# Designing a minibinder against a Bacillales DUF3231 family protein

Target sequence: MTNLFESTKDFFKTLIDCEEKNPLHVGEVNSLWVLLTMLEEGISVYQIGLNTTNDDDLIHALKNGEQSSKAISNQLRTFFKKEGIPLPDTSEEKPKSDPNSIPLGVKYTDEELANLVSVKVAAQITLIGQALAMSVRSDSCELLLQIQYELLKYGSSFKTLMRRNGWIKVPPYYYTPGAPGS

Starting binder: SRKMSKAELKRKMTAFAAYVAAQLGDDEAYKKLVEFIEEIFEKYPEDVFDEEEIDEITDKYLEFVEDYIENN

Backbone model:
């Protein structure tokens, strides 16, 4: 049975043993491009959330998500510039609004907003798995590993916040026939 | 003869720290591994490493990583 260290050691050796740098292939470019656009569109979600909620813990989590997404987006844009890949247009910043002035029909609850953010982060984490699987160049892989860590860390802390607040939707519990409870 | 810049080797070791931290689900792992990376490179003033130096540096790093995983 291979322990955790032995399996990760082999992976590290592949990063060290990379001797040749070819151009990014179309799969690498596409995956990084889609990831960049998802992160930048996600910034709008954080900004809308900051215009919506009065919950201090959610405000802090949304600010952290916005800052992290901007930092990661800047890293990807810098990498694209270096590689000569055309940059996508930047979305406009959301104007600041008073959370108490939003019409009821368009105002997200804190639970709805938290679930929207959670789904968005999960989609980003899933895309990184695809991007890593397509990665041939070590520098692309190295960048994706750092982004993966940041998104997993954020996703974990955000889920903890959701649990504390009861914002996680729990499906009906499965009971075997004859279980207590009637 | 294989050579690698300090910046490139450090970047690879830092990416591996992120990978290990993700696998362990342990943010402290990332911090400790990055601290050790900085400690290693304090002892190596050069900006480019040959194959023997790369092996020496990476062996030290992997030894620390192994110890961290086994004790955490």
């Amino acid at each position: 049975m291979t322990n955790l260290f032995e399996s990760t050691k082999d992976f590290f050796k592949t990063l060290i043993d990379c001797e040749e740098k070819n151009p990014l292939h179309v799969g690498e470019v596409n995956s990084l491009w889609v990831l960049l656009t998802m992160l930048e569109e996600g910034i709008s979600v954080y900004q809308i959330g900051l215009n919506t909620t009065n919950d201090d813990d959610l405000i802090h989590a949304l600010k952290n998500g916005e800052q992290s997404s901007k930092a990661i987006s800047n890293q990807l844009r810098t990498f694209f510039k270096k590689e000569g890949i055309p940059l996508p247009d930047t979305s406009e910043e959301k104007p600041k609004s008073d959370p108490n002035s939003i019409p009821l029909g368009v105002k997200y609850t804190d639970e709805e907003l938290a679930n929207l953010v959670s789904v968005k982060v999960a989609a980003q984490i899933t895309l990184i798995g695809q991007a890593l699987a397509m990665s041939v160049r070590s520098d692309s892989c190295e960048l994706l590993l750092q982004i993966q860590y940041e998104l997993l860390k954020y996703g974990s802390s955000f889920k903890t916040l959701m649990r504390r607040n009861g914002w996680i939707k729990v499906p009906p519990y499965y009971y075997t026939p004859g279980a207590p409870g009637s | 003869s294989r050579k690698m810049s300090k910046a490139e080797l450090k970047r690879k070791m830092t990416a591996f720290a992120a990978y290990v931290a993700a696998q362990l689900g342990d943010d402290e792992a990332y911090k400790k591994l990055v601290e050790f990376i900085e400690e290693i490179f304090e002892k190596y003033p050069e900006d480019v490493f040959d194959e023997e130096e790369i092996d020496e540096i990476t062996d030290k790093y992997l030894e620390f990583v192994e110890d961290y995983i086994e004790n955490n």

All structures and binding effects here are computed rather than measured, and they may be mistaken.

## Around target Phe5 and Tyr149

The I69K variant probably binds less strongly than the starting design, which remains the reference. Ile69, in binder helix 3, packs against target Leu4 and Phe5, whereas lysine only grazes target Thr8. A flexible, charged side chain seems a poor cover for this hydrophobic patch.

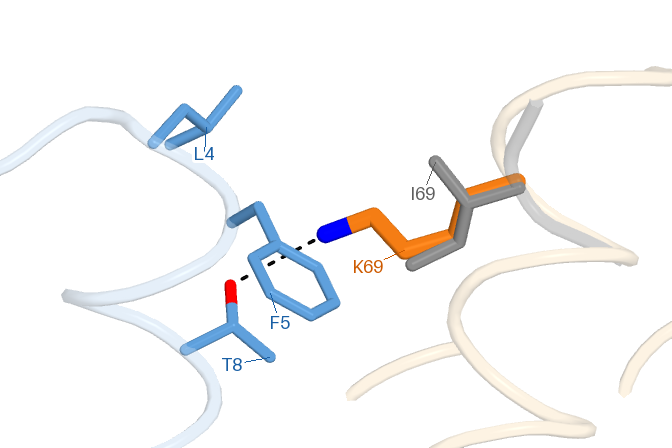
I69K beside target Leu4, Phe5 and Thr8, with the old side chain in gray, the new one in orange and target residues in blue. Each close-up shows one of several predicted models, with close polar atoms joined by dashes; the description keeps to bonds found in a majority of the models.

Binding with D27E is predicted to hold, and the change is not kept. Asp27, in binder helix 2, hydrogen-bonds to target Tyr149 and forms a salt bridge with target Lys153. The longer glutamate retains only the packing against Lys153, which suggests that those polar links contribute little here.

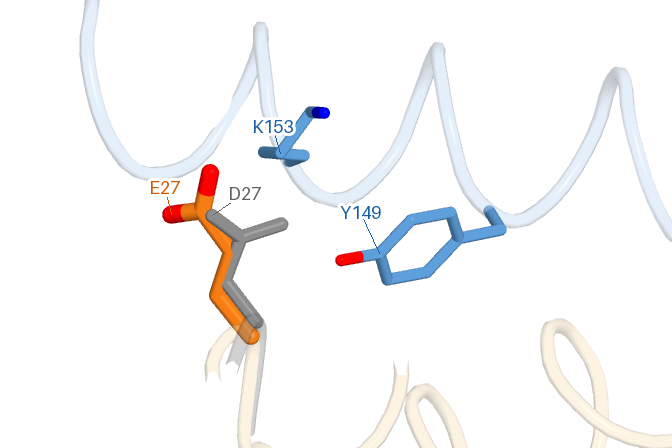
D27E with target Tyr149 and Lys153.

For A22I, the predicted consequence for complex formation is a gain, and this variant becomes the reference. Ala22, in binder helix 1, hardly reaches target Tyr149 and Leu152. Isoleucine rests against both and against target Gln148, so the larger nonpolar group probably fills space that alanine leaves open.

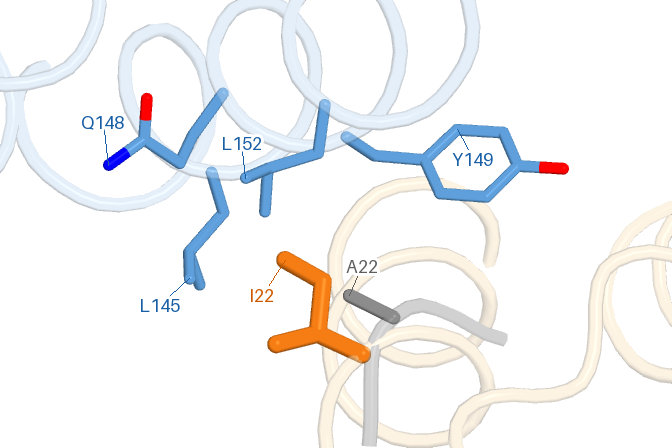
A22I among target Leu145, Gln148, Tyr149 and Leu152.

## Along the target's N-terminal helix

With F16T, the computed affinity rises, and the change joins A22I in the reference. Phe16, in binder helix 1, contacts target Thr8, Phe11 and Phe12, while threonine touches only Phe12. Elsewhere, binder Lys12 loses its packing on target Glu142, but binder Tyr19 gains a hydrogen bond to target Ser7, and binder Val20 and Arg2 settle against target Thr8 and Ile16, respectively. Removing the bulky ring may let the helices fit together better.

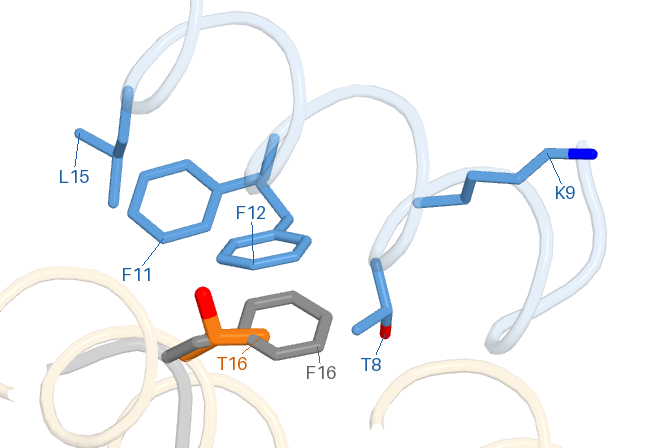
F16T facing target Thr8, Lys9, Phe11, Phe12 and Leu15.

The L24R variant probably binds as strongly as the reference and is set aside. At this helix 1 position, arginine lies against target Leu4 as leucine does, plausibly through the nonpolar part of its side chain. Binder Arg2 stops packing on target Ile16, at no evident cost.

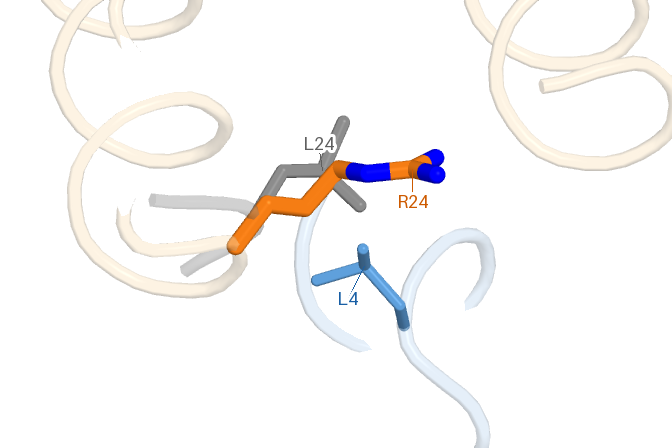
L24R next to target Leu4.

Predicted binding with T58S stays level, so the reference keeps threonine. In binder helix 3, Thr58 contacts target Phe12 and Ile16, but serine, a methyl group smaller, reaches only Phe12. Binder Tyr61 also loses Phe12, while binder Met4 and Ile54 move against Ile16 and may compensate.

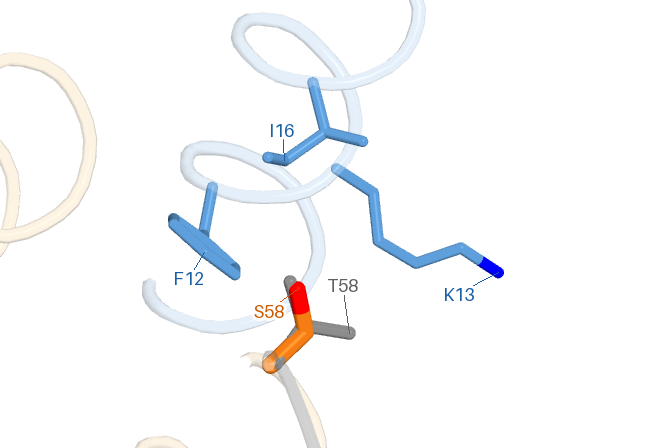
T58S near target Phe12, Lys13 and Ile16.

## Between the two target helices

K12Y brings a large predicted loss in complex formation and is dropped. Lys12, in binder helix 1, packs along target Leu15 and Ile16, hydrogen-bonds to the Leu15 backbone and to target Ser138, and forms a salt bridge with target Glu142. With tyrosine, the model finds no reliable binding arrangement. A rigid, neutral ring probably cannot replace a slender chain whose positive tip links both target helices.

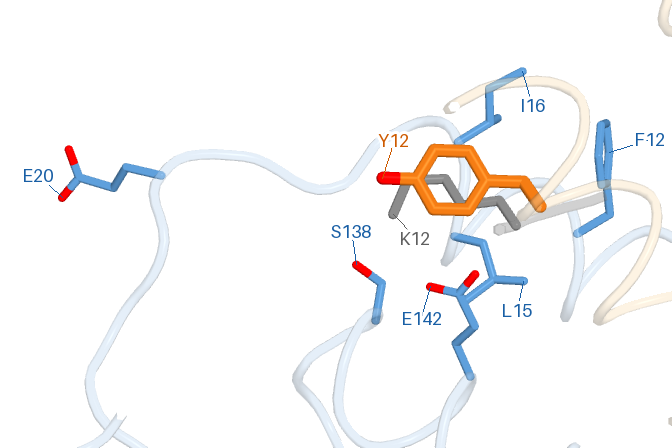
K12Y among target Phe12, Leu15, Ile16, Glu20, Ser138 and Glu142.

## Binder helix 3 over target Phe5

With V65I, the modelled affinity stays where it was, and the reference is unchanged. Binder Val65 sits against target Phe5, and isoleucine extends that contact to target Thr8. There appears to be room for the extra carbon, but little reward.

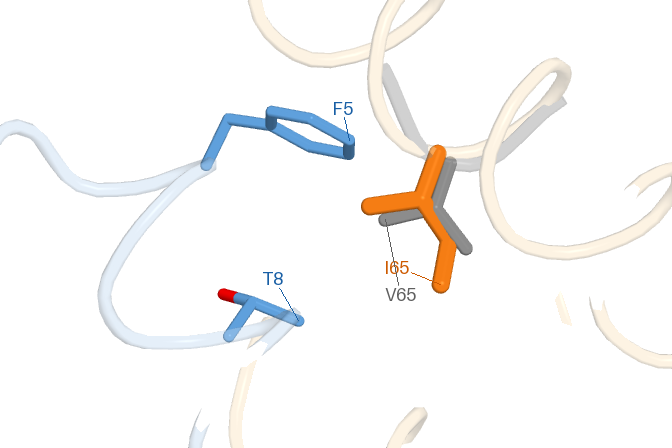
V65I beside target Phe5 and Thr8.

The L62V variant is expected to bind about as well as the reference and is not adopted. Valine touches the same target residues as binder Leu62, namely Phe5, Lys9 and Phe12, although binder Val65 loses Phe5. Either branched hydrophobic side chain seems adequate.

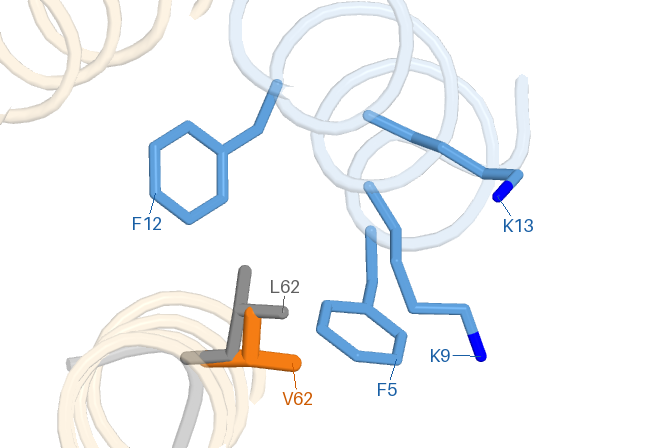
L62V with target Phe5, Lys9, Phe12 and Lys13.

## Binder helix 1 between target Leu4 and Tyr149

Binding with A21Y is predicted to hold, and alanine stays. Binder Ala21 contacts target Tyr149, and tyrosine adds target Leu152. However, binder Ala18 and Ile22 lose their packing on Tyr149, as does binder Arg2 on target Ile16. The ring appears to trade existing contacts for a new one.

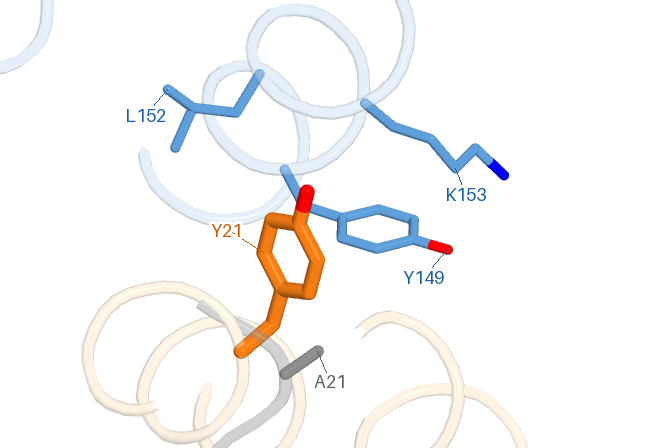
A21Y near target Tyr149, Leu152 and Lys153.

V20L makes no clear difference to predicted complex formation and is not carried forward. Binder Val20 rests on target Thr8, whereas leucine reaches target Leu4 instead, and binder Arg2 again loses its packing on target Ile16. The exchange of neighbors looks roughly even.

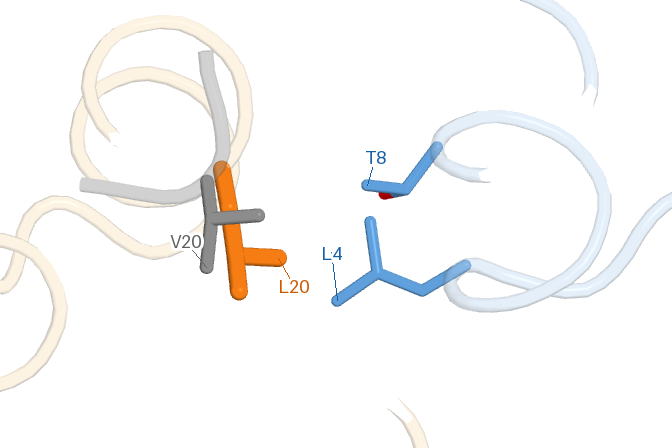
V20L with target Leu4 and Thr8.

With A21R, the computed affinity falls, so the reference stands. Arginine still touches target Tyr149, but binder Ala18 and Ile22 lose that ring, and binder Asp27 loses its hydrogen bond to it. Tyrosine at position 21 disrupts the same packing without penalty, so bulk alone is an unlikely cause. Arginine may fare worse because it brings a charge and no compensating contact with target Leu152.

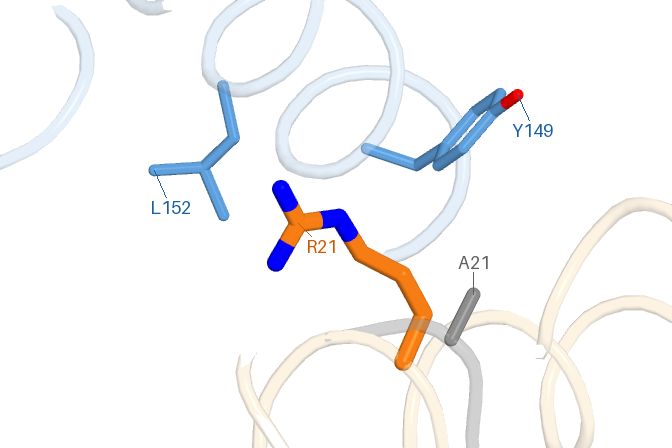
A21R beside target Tyr149 and Leu152.

## Around target Ile16, Glu142 and Phe12

The R2K variant probably binds as strongly as the reference, which keeps arginine. In the binder's N-terminal loop, Arg2 lies against target Ile16 and hydrogen-bonds to its backbone. Lysine makes no lasting contact, while binder Met4 takes up packing on Ile16. The arginine's contacts therefore seem replaceable.

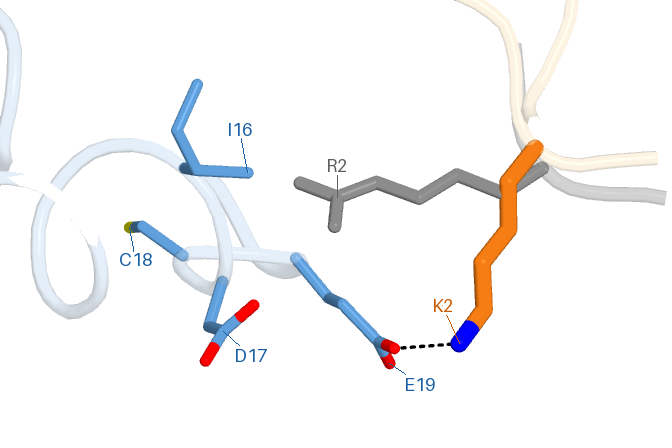
R2K near target Ile16, Asp17, Cys18 and Glu19.

Predicted binding with R11V worsens, and the change is discarded. Arg11, in binder helix 1, forms a salt bridge with target Glu142, whereas valine merely packs against it. The lost charge pairing is the likely cause, although valine's weaker preference for helices could contribute.

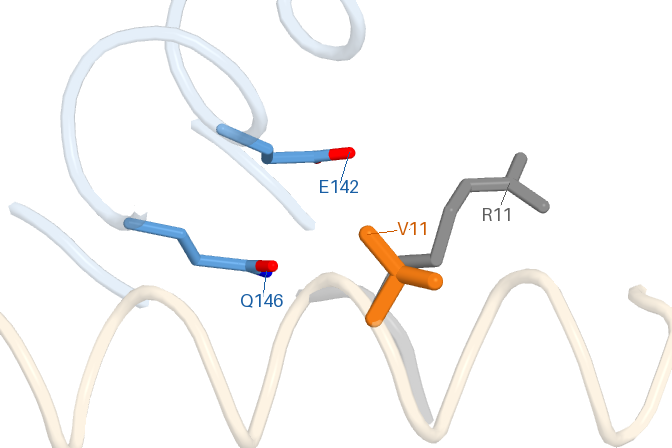
R11V with target Glu142 and Gln146.

For T16S, the modelled effect on complex formation is neutral, and threonine stays. Serine preserves the contact of binder Thr16 with target Phe12, though binder Arg2 no longer packs on target Ile16. This fits the idea that small size matters more at position 16 than threonine's methyl group.

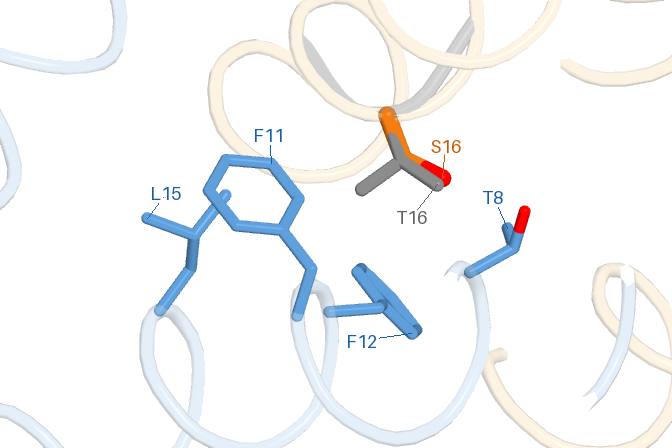
T16S facing target Thr8, Phe11, Phe12 and Leu15.

## What the target wants from a binder

The best design is A22I+F16T, with a confidently modelled interface and a large predicted improvement in binding over the start.

Final binder: SRKMSKAELKRKMTATAAYVAIQLGDDEAYKKLVEFIEEIFEKYPEDVFDEEEIDEITDKYLEFVEDYIENN

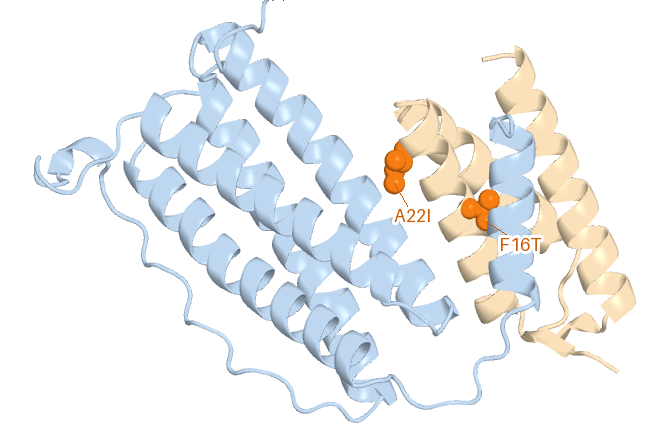
The whole final complex, with the target in pale blue, the binder in pale orange and the changed side chains as orange spheres.

The predictions favor positive side chains facing target Glu142: binder Arg11 and especially Lys12, which also reaches target Ser138 and the Leu15 backbone. They favor branched hydrophobic residues at binder position 22, against target Gln148, Tyr149 and Leu152, and at position 69, against target Leu4 and Phe5. Binder position 16, opposite target Phe12, does best with a small residue such as threonine or serine.

Binder positions 2, 20, 24, 27, 58, 62 and 65 each tolerate the one substitution tried, with no predicted benefit, as does position 21 with tyrosine. The predictions argue against tyrosine at 12, phenylalanine at 16, valine at 11, and a positive charge at 21 or 69. Overall, they favor added nonpolar bulk where space seems open and less bulk where the helices appear crowded.